# Reading a minibinder interface, one change at a time

A glycine on one helix of the target, having no side chain, leaves a hollow beside a cluster of aromatic rings. The target is a cyclic nucleotide-binding domain-containing protein from Thalassiosira oceanica, possibly just one domain of it.

Target sequence: MVQARVLKKDPVAIYYLGLKYFYGDDLGLQKDMQKSVELFTEAARLGSIEALFNLGNAHYFGDGVEQDTAKAVEYYERAAMQGHAPARHNLGGCEVEKGSYDRAVRHFLISAKVGQEDSIKAMKMMFADGLATKEQYAKALKGYQDAVEEMKSHDRDEAMSFIASQRPAK

Starting minibinder, 72 residues: EEDEEDEEAAQLRYLFRQLAFDYRIVAALLKKSSKGDDPRARAARAEAERRLAVLEEEMEEVREELRRRRRR

Predicted starting complex, target first:
């Protein structure tokens, strides 16, 4: 009873319990996607961004709920507004399926600027289909390249910092 | 230990769902570009088909890794 109430108050624990119901486990916990969605909903209410993303996926694929892309978009939007990068990419993808190509391009541009390679792949295909302009594709490529270059400089700086911290006393 | 292996398997299943999501998006774009014989339309279809083939290969690689972990 006490442990159940503690788990109910901890969004990380509630989220992981939701995952266990979603997939089932080897300890005899039977897969129950409706229970999983209930737990993800509670974890999201308590601040879990990953729970928001998983609710989006559940509605997108119809796992434990009736398939509903419009609801998936709502959940992805909430996660993306809180900085969830995969949710931003998936939001663009949902807009493609809906035929809202201008909105899809906007989302993929945002995702590309933070280094999401899958969004560049999507933009390349949309450019090939005439659904994105050459300027939009070039902007996405430039933003992606800048993000990758910043990550390389950051990684190099951290590696040099780590190496300096590992020097033995002389 | 057991938590680390559960986390890795969960990450692989998460990756598989992302690959499946992207597969559906590329398939939707391919369906839209299925008409026309002009060079741009043919190039768009070829690019979409190439992307689907890569996604299928990546999904199979994830499946094989998950099978390998279950044998342990």

Every structure and outcome here is a computed prediction, and none is a measurement.

That glycine is Gly93, and the binder's Phe21 lies against it, near target Tyr60, Phe61 and Tyr76. The binder's first helix supplies most of the interface, with support from the second. Each step alters the baseline, the best design so far, and only an improvement is carried forward.

## The margins

Q: What does tyrosine in place of Arg40, in the second helix, do?

A: It ranks worse, so the baseline stands. Arginine grazes target Phe127, Ala128 and Gly130, whereas tyrosine finds no lasting partner. Binder Glu47 also leaves target Lys124, which may contribute.

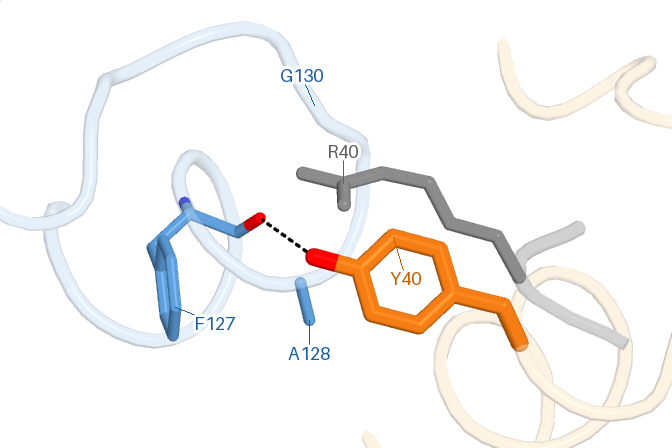
Tyrosine (orange) in place of Arg40 (gray), with target Phe127, Ala128 and Gly130 in blue. Only one of the repeated predictions is pictured each time, with dashes for its possible hydrogen bonds; a bond that most other predictions lack is treated as absent in the text.

Q: What about histidine in place of Arg13 and alanine in place of Ser33, both in the first helix?

A: The modelled interaction gets stronger, and both are kept. Position 13 still rests on target Tyr23 and position 33 still skims target Asp129, so the contacts leave the gain unexplained.

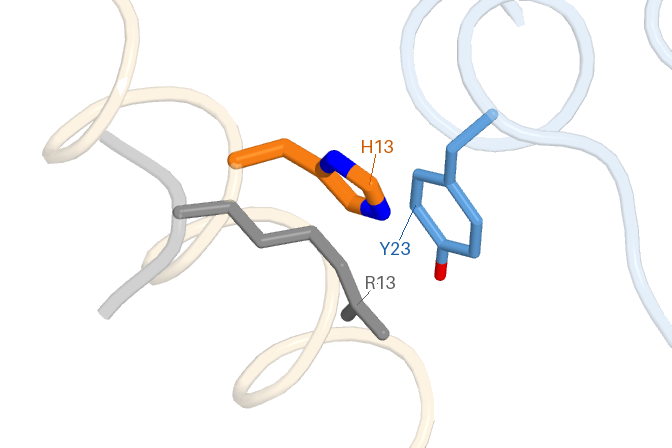
Histidine in place of Arg13, beside target Tyr23.

## The hollow and its neighbors

Q: How does the design fare with tyrosine in place of Phe21 and, in the second helix, phenylalanine in place of Ala48?

A: It ranks far worse. Tyrosine hydrogen-bonds to the backbone of target Asn90 and Cys94 but loses Tyr76, while the new phenylalanine meets target Met125 and Asp129. The hollow may accommodate a hydroxyl poorly, though this step cannot separate the changes.

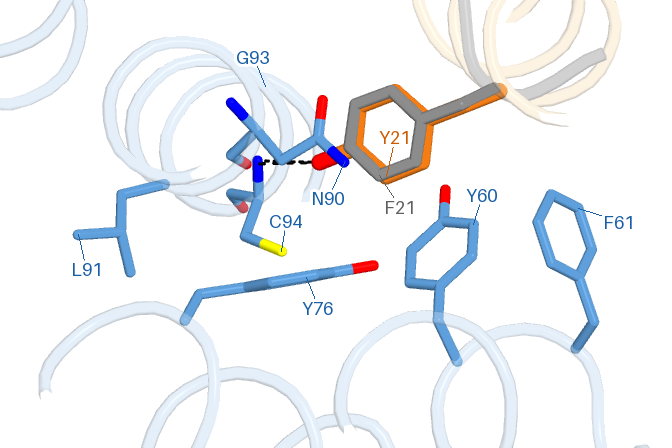
Tyrosine in place of Phe21, among target Tyr60, Phe61, Tyr76, Asn90, Gly93 and Cys94.

Q: Suppose the first helix takes tryptophan in place of Ala9 and lysine in place of Ile25?

A: A large predicted loss follows. Tryptophan reaches target Tyr23. Where isoleucine covers target Gly93, Val96 and Glu97, lysine lies against Val96 and Ala122. Partly burying a charge among nonpolar groups is a plausible cost, but so is the bulk of tryptophan.

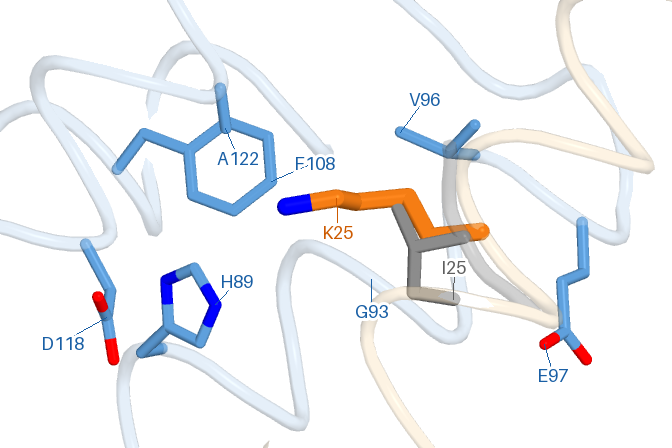
Lysine in place of Ile25, with target Gly93, Val96, Glu97 and Ala122.

Q: And glutamine in place of Arg17, one turn from Phe21?

A: The calculation favors it, and it joins the baseline. Glutamine keeps target Asn57 while giving up Phe22 and a salt bridge to Asp63. Meanwhile binder His13 gains a hydrogen bond to target Tyr23, and binder Tyr14 reaches target Pro86. Perhaps the shorter side chain lets its neighbors settle, outweighing the lost charge pair.

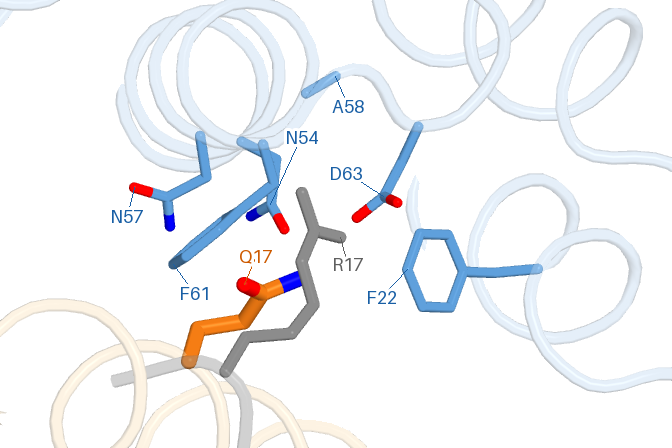
Glutamine in place of Arg17, near target Phe22, Asn57 and Asp63.

## Along both helices

Q: What comes of serine in place of Ala20 and arginine in place of Glu47, one on each helix?

A: The ranking hardly moves, and neither is kept. Serine touches target Phe61 as alanine does. Arginine trades a glancing contact with target Lys124 for a salt bridge to Asp129 and a hydrogen bond to the Ala128 backbone. Losses elsewhere, including binder His13's hydrogen bond to target Tyr23, may offset these.

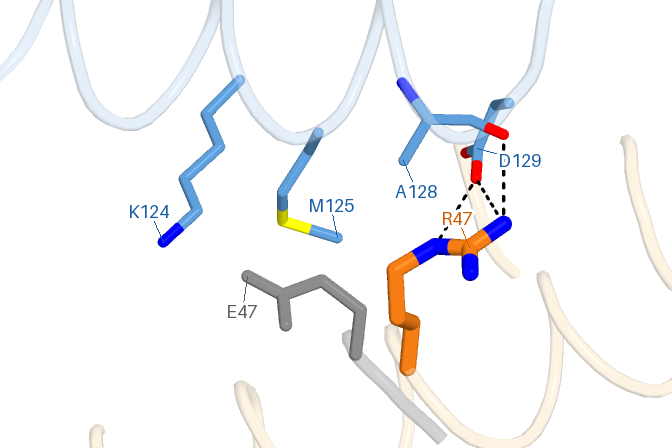
Arginine in place of Glu47, with target Lys124, Met125, Ala128 and Asp129.

Q: What if the first helix carries methionine in place of Asp22, isoleucine in place of both Arg24 and Val26, and tryptophan in place of Leu29?

A: This is strongly disfavored by the calculation. In the baseline, Asp22 hydrogen-bonds to target His89, Arg24 lies on target Tyr60 and Phe61, and Val26 and Leu29 share target Met125. The altered binder cannot be placed reliably, so there are no new contacts to explain the result.

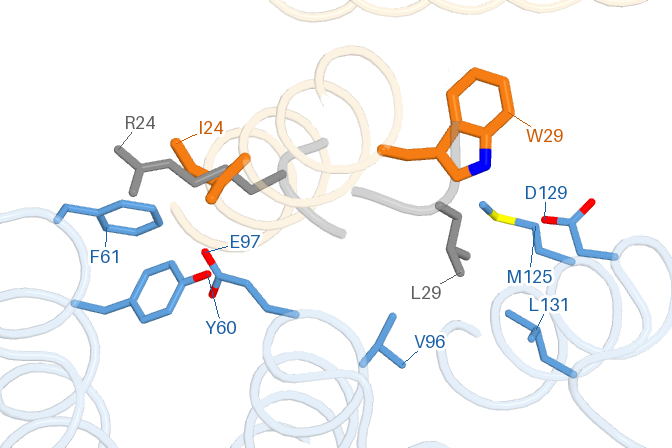
Isoleucine in place of Arg24 and tryptophan in place of Leu29, with target Tyr60, Phe61, Val96 and Met125.

Q: On the same helix, what about tyrosine in place of Glu2, serine in place of Phe21, phenylalanine in place of Arg24 and methionine in place of Ala28?

A: The modelled interaction gets much weaker. The binder shifts, with tyrosine reaching target Asp10 and Tyr16, phenylalanine meeting Tyr60 and Gly93, and methionine lying on Glu97. Serine offers only a hydrogen bond to target Asn90 where a ring once filled the hollow. That missing ring is a likely cause, though it is not isolated.

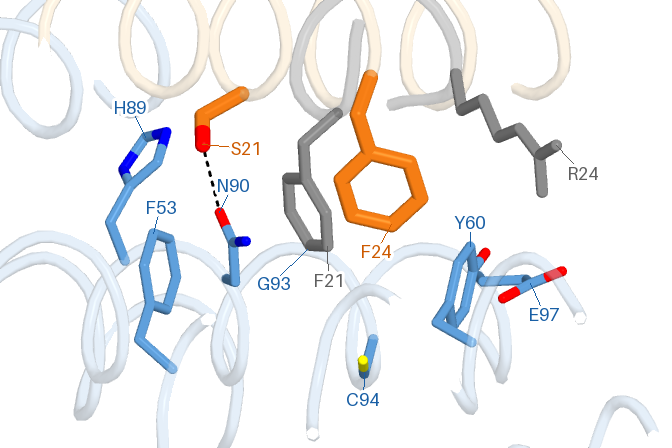
Serine in place of Phe21 and phenylalanine in place of Arg24, with target Tyr60, Asn90 and Gly93.

Q: What happens with leucine in place of Ala9 and asparagine in place of Asp22, plus, on the second helix, histidine in place of Ala48 and lysine in place of Arg70?

A: There is a predicted gain, and all four enter the baseline. Leucine reaches target Leu19, Lys20 and Tyr23, which alanine does not. Asparagine keeps the hydrogen bond to target His89 and adds one to Asp118, presumably relieving repulsion between two acids.

At positions that previously only brushed the target, histidine lies on its Met125 and hydrogen-bonds to its Asp129, while lysine bonds to its Tyr23 backbone and meets Gly24 and Asp25. No single change can claim the credit.

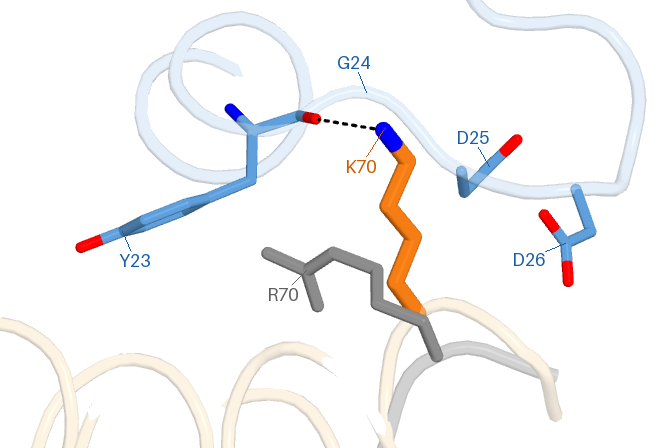
Lysine in place of Arg70, beside target Tyr23, Gly24, Asp25 and Asp26.

Q: How does the second helix respond to tyrosine in place of His48 and glutamate in place of Lys70?

A: The design ranks about the same, so the baseline stays. Tyrosine reproduces histidine's contacts with target Met125 and Asp129. Glutamate loses the bond to target Tyr23, suggesting that it matters little, unless the changes offset each other.

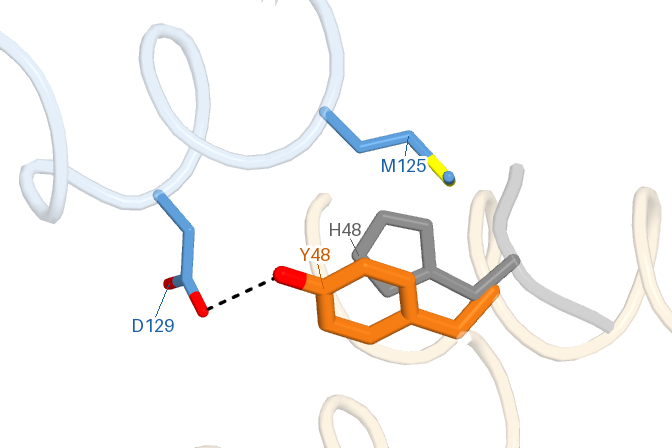
Tyrosine in place of His48, with target Met125 and Asp129.

Q: What follows from glutamate in place of Gln17, lysine in place of Asn22, threonine in place of Arg24 and tyrosine in place of Arg40?

A: The predicted loss is large. The binder moves: glutamate ends up near the like charge of target Asp129, lysine on Tyr60, threonine at His89 and tyrosine by Tyr23. Binder Gln18 loses its hydrogen bond to target Asn90. New charges amid the central polar contacts may disturb the original fit, but the individual effects are unknown.

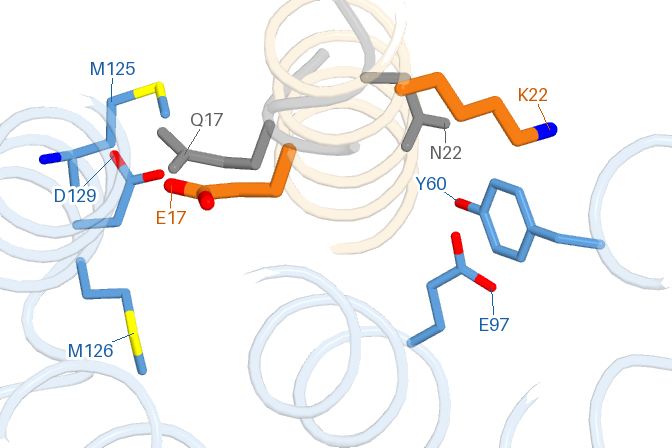
Glutamate in place of Gln17 and lysine in place of Asn22, with the old binder laid onto the new pose near target Tyr60 and Asp129.

## The flanking surfaces

Q: What does leucine in place of Glu47, in the second helix, do alone?

A: The prediction is essentially unchanged, and glutamate stays. Leucine reaches target Met125 from a position with no steady partner, but binder Val26 leaves that same methionine. This looks like an exchange of contacts.

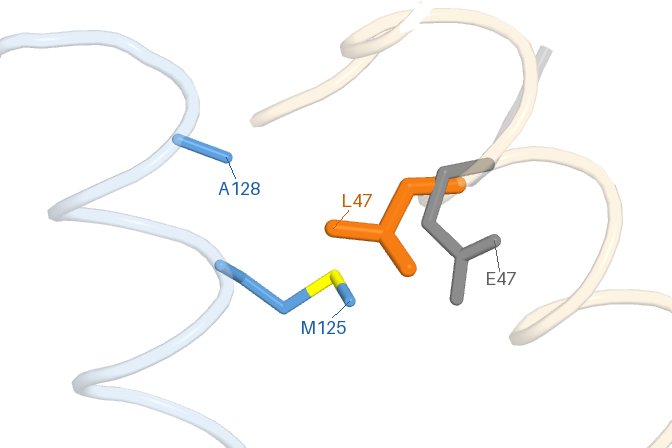
Leucine in place of Glu47, near target Met125 and Ala128.

Q: Back on the first helix, what about glycine in place of Tyr14 and valine in place of Ile25?

A: The pair ranks about level with the baseline and is not adopted. Glycine gives up target Phe53 and Pro86, while valine keeps Gly93 and swaps His89 for Val96. The tyrosine ring may contribute less than its contacts suggest, and valine preserves isoleucine's branched, nonpolar character.

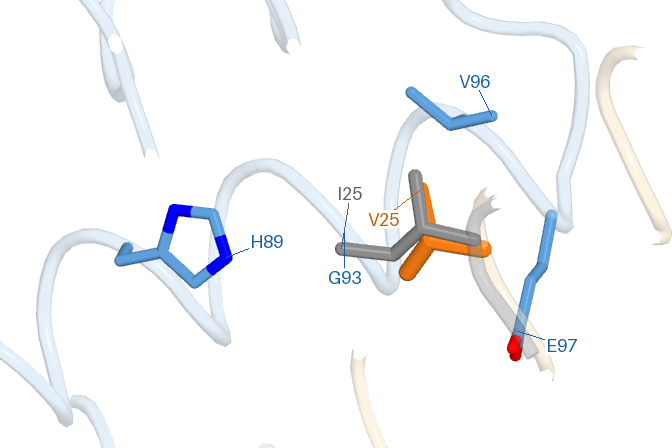
Valine in place of Ile25, with target His89, Gly93, Val96 and Glu97.

Q: Early in that helix, what do glutamate in place of Asp6 and isoleucine in place of Ala10 bring?

A: The calculation has no clear preference, so neither is kept. The acid stays on target Tyr16 and switches its salt bridge from Lys20 to Arg5. Isoleucine settles on target Tyr15 and Leu19, which alanine only grazes, yet the added contact yields no evident benefit.

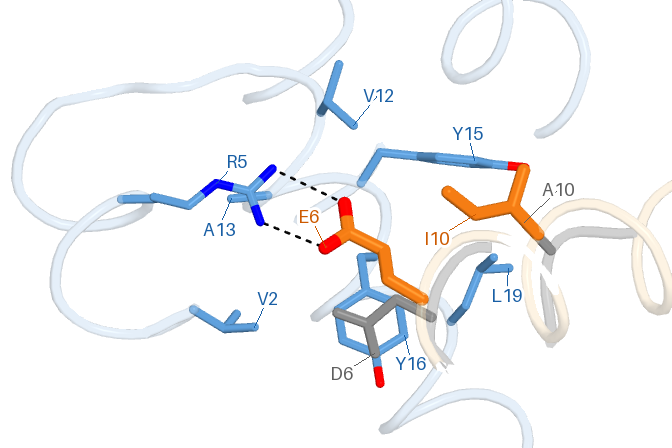
Glutamate in place of Asp6 and isoleucine in place of Ala10, with target Arg5, Tyr15, Tyr16 and Leu19.

Q: And glutamate in place of Asp6 together with leucine in place of Glu47?

A: Again the ranking holds about steady, and the baseline remains. Glutamate now keeps the salt bridge to target Lys20, and leucine lies on target Lys124 and Met125. As before, binder Val26 loses its contact with that methionine.

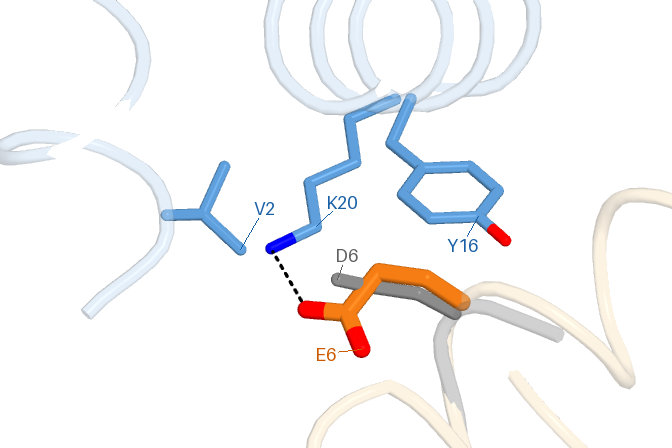
Glutamate in place of Asp6, beside target Val2, Tyr16 and Lys20.

## The whole interface

The best design carries Leu9, His13, Gln17, Asn22, Ala33, His48 and Lys70. It ranks far better than the start, and its interface is predicted with confidence.

Final sequence: EEDEEDEELAQLHYLFQQLAFNYRIVAALLKKASKGDDPRARAARAEHERRLAVLEEEMEEVREELRRRKRR

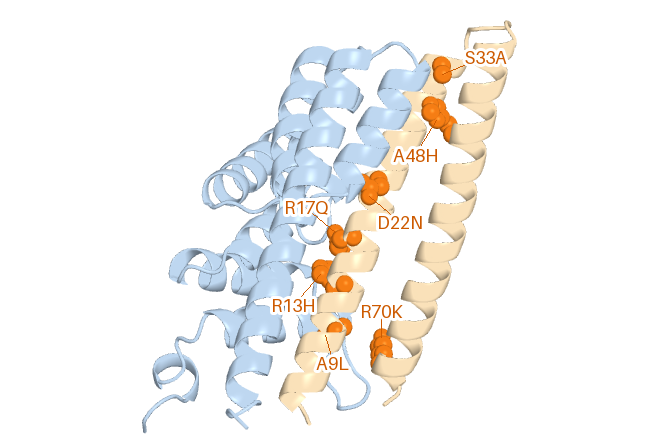
The final complex, with the target pale blue, the binder pale orange and the changed side chains as orange spheres.

The predictions favor a first helix that sets Phe21 over target Gly93, with Arg24 on the neighboring aromatic rings, a branched nonpolar residue at 25, and Val26 and Leu29 toward target Met125. Around this core they favor neutral polar side chains: Gln17 by target Asn57, Gln18 at Asn90, and Asn22 between His89 and Asp118. The flanks suit binder Leu9 and His13 near target Tyr23, and a hydrogen-bonding ring at binder position 48 facing target Asp129. Of the retained changes, only Gln17 is tested alone.

Binder positions 6, 10, 14, 20, 47 and 70 appear tolerant of the changes tried. The predictions disfavor tyrosine at 40, and they strongly disfavor the combinations that replace Phe21 or Arg24 or put lysine at 22 or 25.